# Replacements in a nanobody directed at a SnoaL-like protein

The starting design was a nanobody of 125 residues, modelled against a SnoaL-like domain-containing protein with most of its contacts coming from the CDR2 loop. Every structure and every judgement of binding below was computed, and none was measured. Residues are numbered sequentially along each chain, without an antibody numbering scheme.

Target sequence: MTNTGAAWLERYVRAWETNDPADIAEVFSEDAVYDYRPDGSDSVTGRDAIAADWAAEGDEPGTWTFEGSVLTESPGLVVVQGITRYPGHADYDNLWVVRLDDDGRATRFTEWCTERAG

Starting nanobody: EVQLVESGGGLVEAGGSLRLSCVASGLDISKYSLAWFRQVPGQEREFVSHIRRRRDVKYYADSVKGRFTISRDNAKNAMYLQMNELKPDDTAVYYCAASESSLRDGSDPDSYIFWGQGTQVTVSS

Predicted starting complex, target first:
């Protein structure tokens, strides 16, 4: 499973581009947890629930860009660092902590997002 | 029972400022996309601003951009609209609204489930 983190990131970005439930389902394990905040105050549990929430919440293609890569990884753990830009609105520094199962799907995905100045 | 309660409206002279508050009960605003709309009698609700659930991305109608600032304080379960450089055309009843999803098009009032009762803002010349 070499390059498991990079492959996961590619699937995540594809799901972000399409907002298609089938693509989103390729990113997460069946009982995955998506933490919108690192303190766990806003989390969605279960692949089906994540896909439904994402499809309703997804960013429209052409309204965002993402530049990011795997900062580090070890077995079952990937850290992604990147920048999300929303032209005309705001940009965000991203740090994502992703726990993966043996099939390369996220069992837990946690976002740290910091709004860039300006 | 979900309630959104606006406050902070009133009468202000053109060029002045007001800060509207929307305090929620029966829901946790940190899990919602939130918006301000305004309405002049006999007209449809006009989009003012919205803040998305994910990443708090903020959007403004062109008519208020640069003058109004939306924010939220999850600890107080409240949303705010800071209104600066007010104009007579800003006179309206202002409503806060909430939706469970991040909404790609936060400007459509039909996308919001919960609404407040409104607070009157009157800007005199």
């Amino acid at each position: 499973m070499t390059n498991t983190g990079a492959a996961w990131l590619e699937r995540y970005v594809r799901a972000w581009e399409t907002n298609d439930p089938a693509d989103i389902a390729e990113v997460f394990s069946e009982d995955a947890v998506y933490d919108y905040r690192p303190d766990g105050s806003d989390s969605v549990t279960g692949r089906d629930a994540i896909a439904a929430d994402w499809a309703a919440e997804g960013d429209e293609p052409g309204t965002w860009t993402f530049e990011g890569s795997v900062l580090t990884e070890s077995p079952g753990l990937v850290v992604v660092q990147g920048i999300t830009r929303y032209p005309g609105h705001a940009d965000y520094d991203n740090l994502w902590v992703v726990r993966l199962d043996d099939d390369g799907r996220a069992t837990r995905f946690t976002e740290w997002c910091t709004e860039r100045a300006g | 029972e979900v309630q959104l309660v606006e406050s902070g409206g009133g009468l202000v002279e053109a060029g002045g400022s007001l800060r509207l508050s929307c305090v929620a009960s029966g829901l946790d605003i940190s899990k919602y996309s939130l918006a301000w709309f305004r309405q002049v009698p006999g007209q449809e609700r006009e989009f003012v601003s919205h803040i998305r659930r994910r990443r708090d991305v903020k959007y403004y109608a062109d008519s208020v951009k640069g003058r109004f600032t939306i924010s939220r304080d999850n600890a107080k379960n409240a949303m705010y609209l800071q209104m600066n450089e007010l104009k007579p055309d800003d006179t309206a009843v202002y409503y806060c609204a909430a939706s469970e999803s991040s909404l790609r098009d936060g400007s459509d009032p039909d996308s919001y489930i919960f609404w407040g009762q409104g607070t009157q803002v009157t800007v005199s010349s």

CDR2 brought a run of arginines to a site rich in acidic and aromatic side chains. The binder's Arg52 formed a salt bridge with the target's Asp59, Arg53 with Asp42 and Glu57, and Arg55 with Glu111, while Arg54 hydrogen-bonded to Tyr34. Further along the loop, Val57 rested against the target's Tyr86 and Tyr92, and Tyr59 against His89. CDR1 reached the target's Arg37 and Asp42, and CDR3 lay over Glu57, Gly58 and Glu60.

Each new design was made from the running best, initially this one, and compared with it.

## Arg53 to Lys

Replacing the binder's Arg53 with Lys lowered the predicted affinity. The arginine had lain against the target's Tyr36 and paired with Asp42 and Glu57, whereas the lysine design could not be placed reliably. Lysine keeps the charge but lacks the broad guanidinium group, which may have been needed to span these acids. The replacement was dropped.

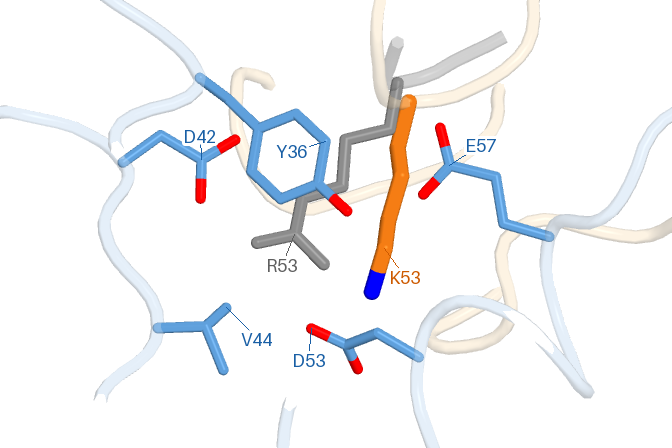
Arg53 to Lys near the target's Tyr36, Asp42 and Glu57, with the old side chain gray, the new one orange and target residues blue. Here and below, any dashes link polar atoms that lie close in one sampled model; some don't hold up in repeat predictions, and the text doesn't count them.

## Ser30 to Thr

With Thr in place of Ser30 in CDR1, the modelled interaction was essentially unchanged. Both residues hydrogen-bonded to the target's Arg37 through the backbone, a contact that needs no particular side chain. The binder's Lys31 gained a salt bridge with Asp42, without evident benefit, and Ser30 stayed.

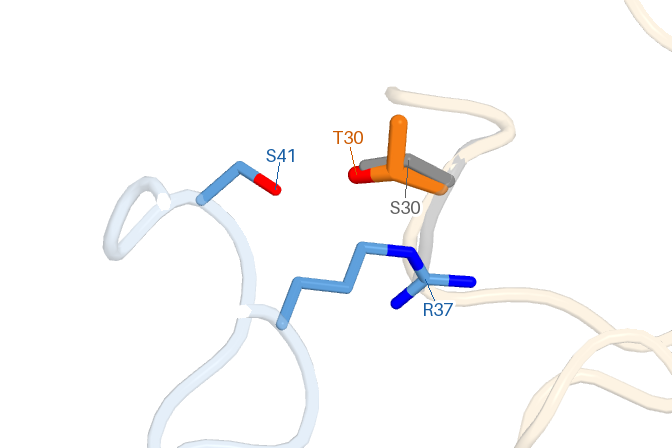
Ser30 to Thr beside the target's Arg37 and Ser41.

## Asp56 to Arg

Changing Asp56 to Arg in CDR2 strengthened the modelled interaction. The aspartate had only grazed the target's Arg37 and Tyr92. The arginine formed a salt bridge with Asp42, although it also brought positive charge close to Arg37.

Elsewhere, the binder's Ser33 gained a hydrogen bond to the target's Glu57 and Arg52 one to the backbone of Gly58. The binder's Ser30 lost its bond to Arg37, and Arg72 was no longer near that like charge. The benefit may therefore have come from both the charge reversal and a resettling of the interface. This design became the running best.

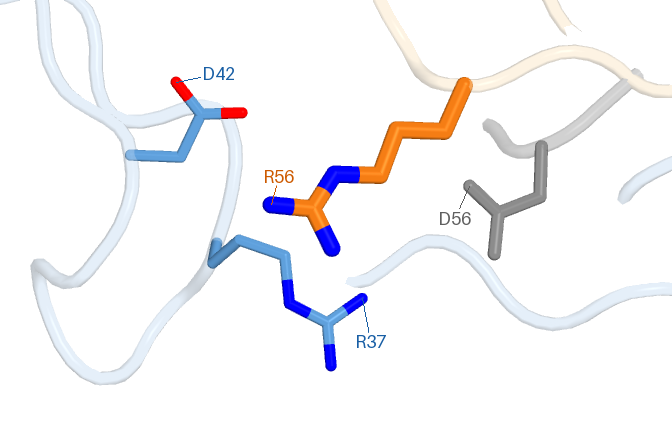
Asp56 to Arg with the target's Arg37 and Asp42.

## Arg56 to Asp and Val57 to Leu

Returning Arg56 to Asp while replacing Val57 with Leu made the modelled interface deteriorate. No dependable pose emerged. The replacements removed the arginine that had paired with the target's Asp42 and reshaped the side chain resting on Tyr86 and Tyr92. Since the starting design had held a pose with Asp56, leucine was the likelier cause of that uncertainty. Neither replacement was kept.

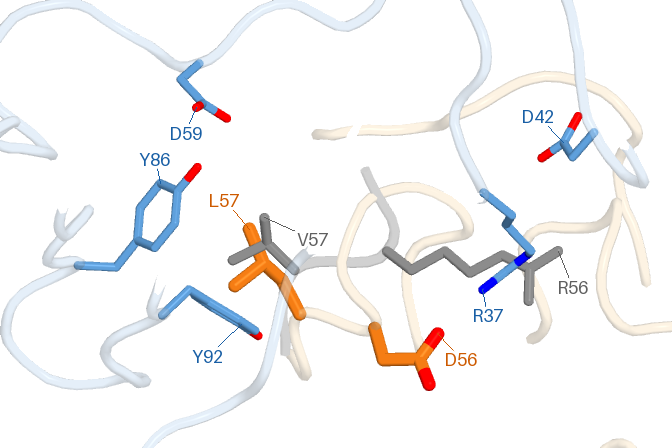
Arg56 to Asp and Val57 to Leu near the target's Arg37, Asp42, Tyr86 and Tyr92.

## Arg55 to Ile and Arg56 to Lys

Predicted affinity was far lower when Arg55 became Ile and Arg56 became Lys. The binder's Arg55 had lain against the target's Trp16 and Tyr36 and formed a salt bridge with Glu111, while Arg56 had paired with Asp42. The new design had no trustworthy placement. A short, uncharged isoleucine cannot supply a salt bridge, which makes it a plausible culprit, but the lysine's share could not be separated. Both arginines remained.

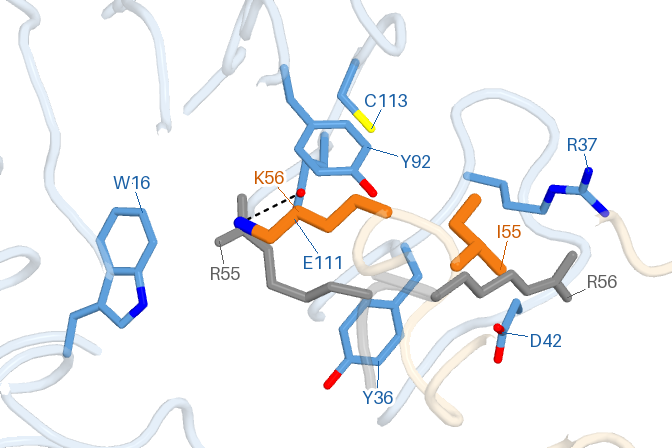
Arg55 to Ile and Arg56 to Lys among the target's Trp16, Tyr36, Asp42 and Glu111.

## Arg52 to Lys and Val57 to Ile

The modelled interface improved with Arg52 replaced by Lys and Val57 by Ile. Lys52 preserved the salt bridge with the target's Asp59 and the hydrogen bond to the backbone of Gly58, though not the one to Glu57. Ile57 sat against Tyr86 and Tyr92 as valine had, while the binder's Arg55 lost contact with Trp16.

Isoleucine keeps valine's branch at the beta carbon and adds one carbon atom, so it may have filled the space by the tyrosines better. Neither replacement could be credited alone, and both entered the running best.

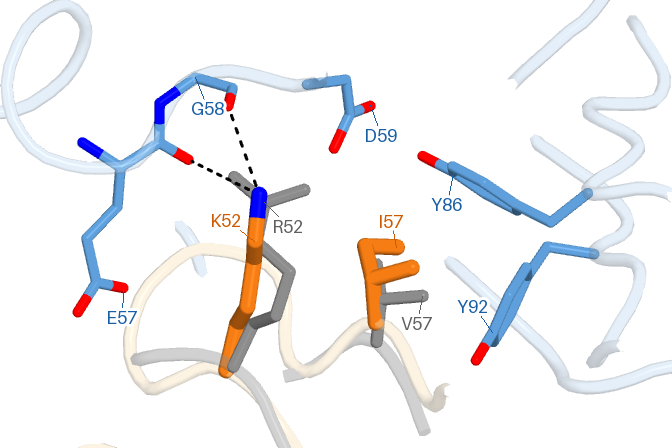
Arg52 to Lys and Val57 to Ile with the target's Gly58, Asp59, Tyr86 and Tyr92.

## Arg53 to Asp

Putting Asp in place of the binder's Arg53 weakened the modelled interaction. By this stage the arginine formed a salt bridge with the target's Asp53 and a backbone hydrogen bond with Glu57. The aspartate made no lasting contact, as might be expected of an acid facing other acids. The binder's Arg54 took up salt bridges with the target's Asp42 and Asp53, but gave up its hydrogen bond to Tyr36 and its contact with Trp54. Arg53 was retained.

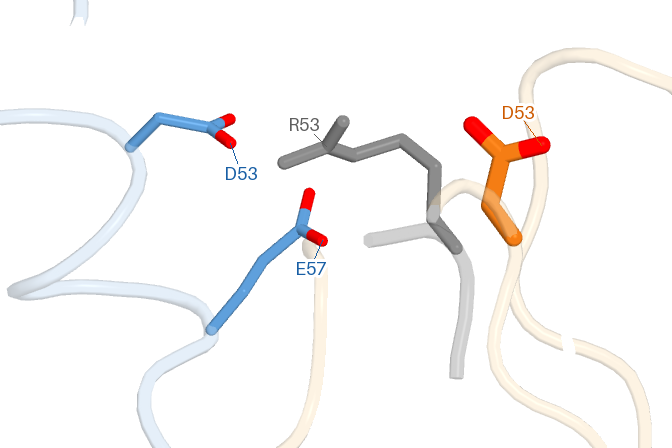
Arg53 to Asp opposite the target's Asp53 and Glu57.

## Arg53 to Lys and Arg54 to Trp

A design combining Arg53 to Lys with Arg54 to Trp had lower predicted affinity. Lys53 kept the backbone bond to the target's Glu57 but touched Asp53 without forming a salt bridge. The new tryptophan spread across the target's Trp16, Asp53, Trp54 and residues 57 to 59, yet lacked the arginine's hydrogen bonds to Tyr36 and Glu57. The binder's Arg55 also lost a salt bridge with Asp59. Broad packing apparently did not repay the missing polar contacts, although the two replacements were not separated here. The pair was discarded.

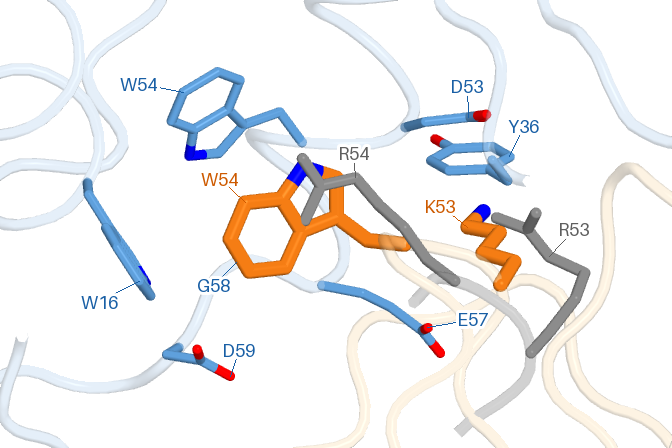
Arg53 to Lys and Arg54 to Trp with the target's Trp16, Tyr36, Asp53, Trp54 and Glu57.

## Ser101 to Thr

Exchanging Ser101 for Thr in CDR3 left the predicted affinity about level. Serine had brushed the target's Glu57, and threonine brushed both Ala56 and Glu57. The binder's Lys52 also came to rest against Glu57. The added methyl group seemed to find little to bury itself against, and the running best kept Ser101.

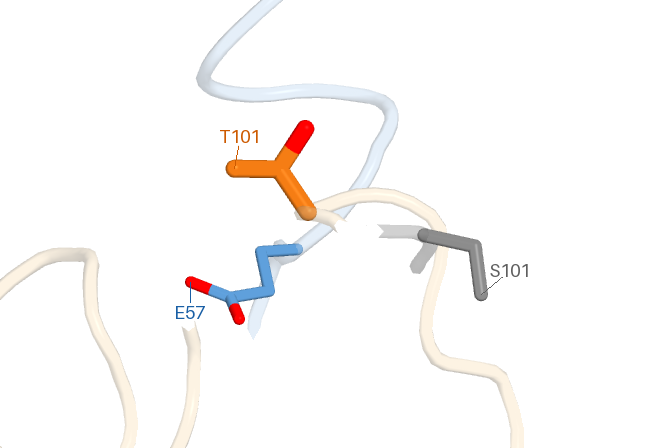
Ser101 to Thr near the target's Glu57, with the old binder laid onto the new pose.

## Leu103 to Gly

The modelled interaction grew stronger when Leu103 was replaced by Gly. Neither residue made more than glancing contact with the target's Ala56 and Glu57. The gains lay on either side: the binder's Ser102 formed backbone and side-chain hydrogen bonds with Glu57, and Arg104 settled against Glu60. Removing a bulky side chain and freeing the backbone may have let CDR3 lie closer to the target. Gly103 was carried forward.

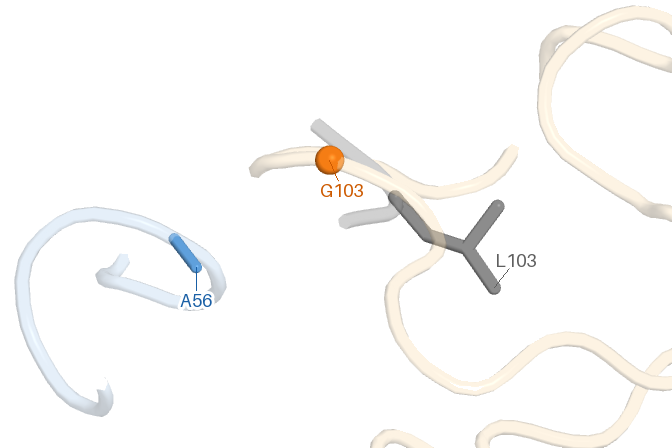
Leu103 to Gly beside the target's Ala56.

## Arg54 to Lys

Lys in place of the binder's Arg54 gave a lower predicted affinity. The arginine had hydrogen-bonded to the target's Tyr36, made a backbone bond with Glu57 and packed among Tyr36, Asp53, Trp54 and Glu57. Lysine still touched Tyr36 but turned toward Asp42, forming a salt bridge there and a backbone bond with Arg37. Meanwhile the binder's Arg55 lost its pairing with Asp59, and Arg56 its pairing with Asp42. Charge alone appeared insufficient to hold this position in place, and the replacement was set aside.

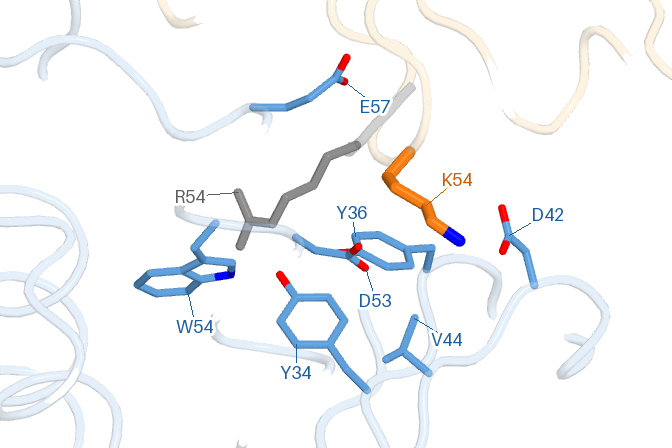
Arg54 to Lys among the target's Tyr36, Asp42, Asp53, Trp54 and Glu57.

## Arg54 to Ile

The modelled interface deteriorated on changing the binder's Arg54 to Ile. Isoleucine kept the packing against the target's Tyr36, Asp53 and Glu57, but lost Trp54 and the arginine's hydrogen bonds. The binder's Arg55 gained a bond to Tyr12, while Lys52 lost its bond to Gly58. Like tryptophan and lysine, isoleucine made no hydrogen bond to Tyr36, suggesting that the site favored arginine's combination of reach and a flat, hydrogen-donating tip. Arg54 stayed.

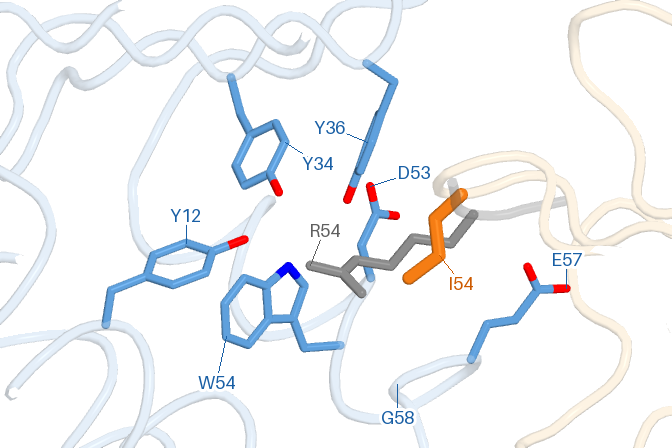
Arg54 to Ile with the target's Tyr36, Asp53, Trp54 and Glu57.

## Ser102 to Gly

Replacing Ser102 with Gly made no appreciable difference to predicted affinity. The serine's side-chain hydrogen bond to the target's Glu57 disappeared, the backbone bond survived, and the binder's Arg54 gained a bond to Tyr34. The hydroxyl thus seemed dispensable, or its loss was offset. The running best was unchanged.

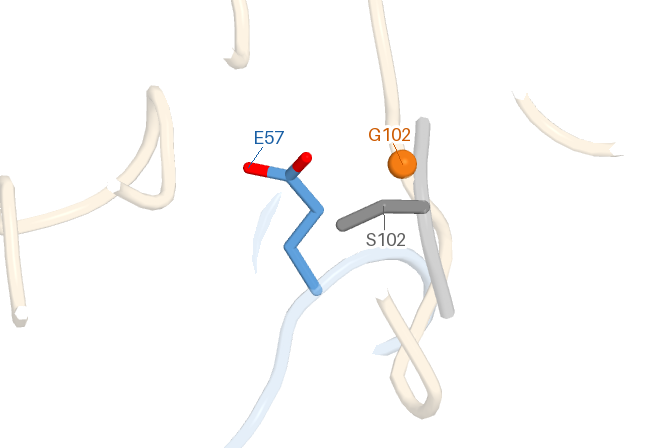
Ser102 to Gly next to the target's Glu57.

## Gly106 to Phe

Predicted affinity was higher with Phe in place of Gly106 in CDR3. Neither residue made persistent contact with the target. Indeed, the binder's Arg53 and Arg54 lost their backbone bonds to Glu57, and Arg104 lost its packing against Glu60. The contacts do not explain this result, and an effect on the loop's own shape is only a conjecture. This design became the running best.

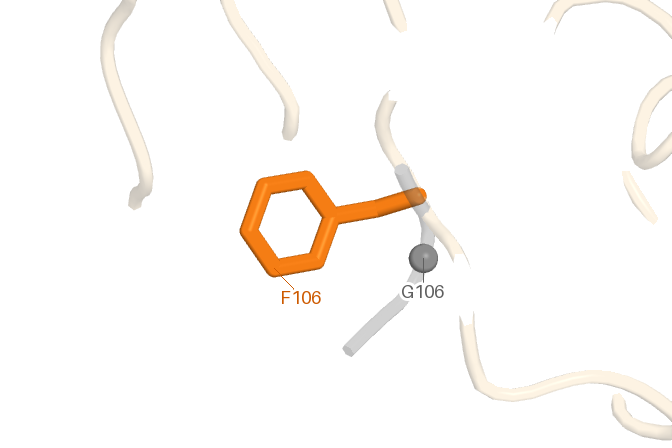
Gly106 to Phe, with no target residue close enough to be drawn.

## Arg54 to Lys, revisited

Made in the design carrying Phe106, the replacement of Arg54 with Lys again weakened the modelled interaction. Lysine gave up the hydrogen bond to the target's Tyr36 and the packing against Asp53, Trp54 and Glu57. It instead paired with Asp42 and made backbone bonds with Arg37 and Glu57, while the binder's Arg104 regained Glu60. The repeated outcome supported the inference that arginine's particular fit mattered more than an extra salt bridge. Arg54 was kept.

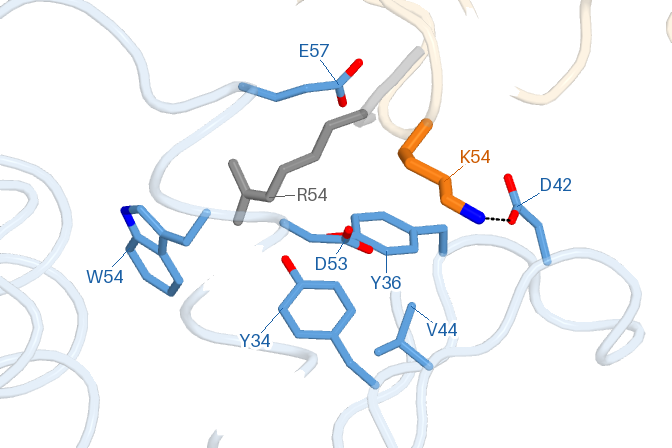
Arg54 to Lys near the target's Tyr36, Asp42, Asp53, Trp54 and Glu57.

## Ile57 to Leu

Changing the binder's Ile57 to Leu left the predicted affinity far lower. Isoleucine had rested against the target's Tyr86 and Tyr92, but with leucine no convincing pose was found, as in the earlier design containing Leu57. The two side chains are isomers, so shape was the likely cause: valine and isoleucine branch at the beta carbon, whereas leucine branches one carbon further out. Ile57 was retained.

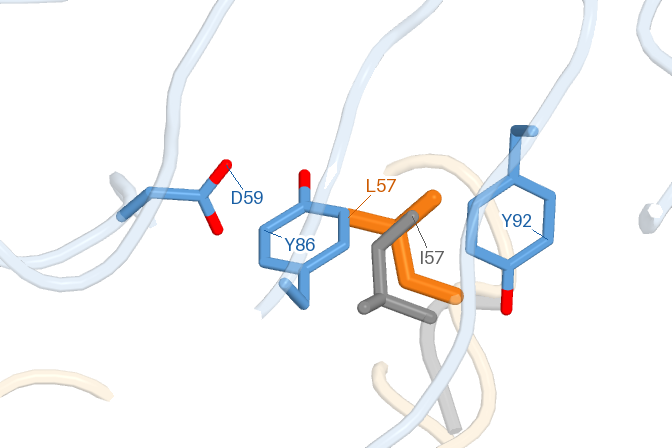
Ile57 to Leu with the target's Asp59, Tyr86 and Tyr92.

## The final design

The best design overall carried Arg52 to Lys, Asp56 to Arg, Val57 to Ile, Leu103 to Gly and Gly106 to Phe. Its predicted affinity was far higher than that of the starting design, although confidence in the modelled interface was only moderate.

Final nanobody: EVQLVESGGGLVEAGGSLRLSCVASGLDISKYSLAWFRQVPGQEREFVSHIKRRRRIKYYADSVKGRFTISRDNAKNAMYLQMNELKPDDTAVYYCAASESSGRDFSDPDSYIFWGQGTQVTVSS

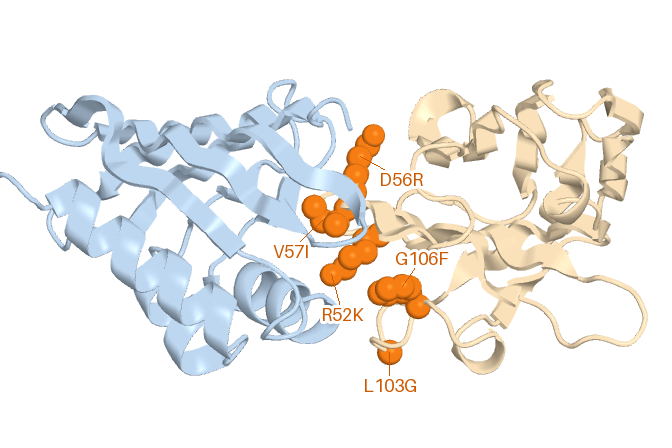
The final complex, with the target pale blue, the binder pale orange and the side chains that differ from the start shown as orange spheres.

## What this target wants from a binder

The predictions favored a positively charged CDR2 fitted to the target's acids and aromatic rings. Binder position 52 accepted Lys or Arg opposite Asp59. Arginine was preferred at 53, facing the target's Asp53, and at 54, where it hydrogen-bonded to Tyr36 and packed against Trp54. Arg55 reached Asp59, Glu111 and Tyr86, though it was never replaced alone. At 56, Arg was favored over Asp, even though it ended up against the target's Arg37 without its earlier salt bridge to Asp42.

Position 57 called for a beta-branched hydrophobic side chain, Ile or Val, against Tyr86 and Tyr92. Beyond it, the binder's Lys58 paired with Glu115, Tyr59 and Tyr60 met His89, and Lys65 touched Gly88, but these positions went untested. In CDR3, where Ser101 finally hydrogen-bonded to Glu57, the predictions favored Gly at 103 and, for unclear reasons, Phe at 106. They were indifferent to the small replacements tried at 30, 101 and 102.

The predictions argued against leucine at 57, an acid at 53, lysine as a stand-in for arginine at 53 or 54, and trading the polar contacts of the central arginines for hydrophobic bulk.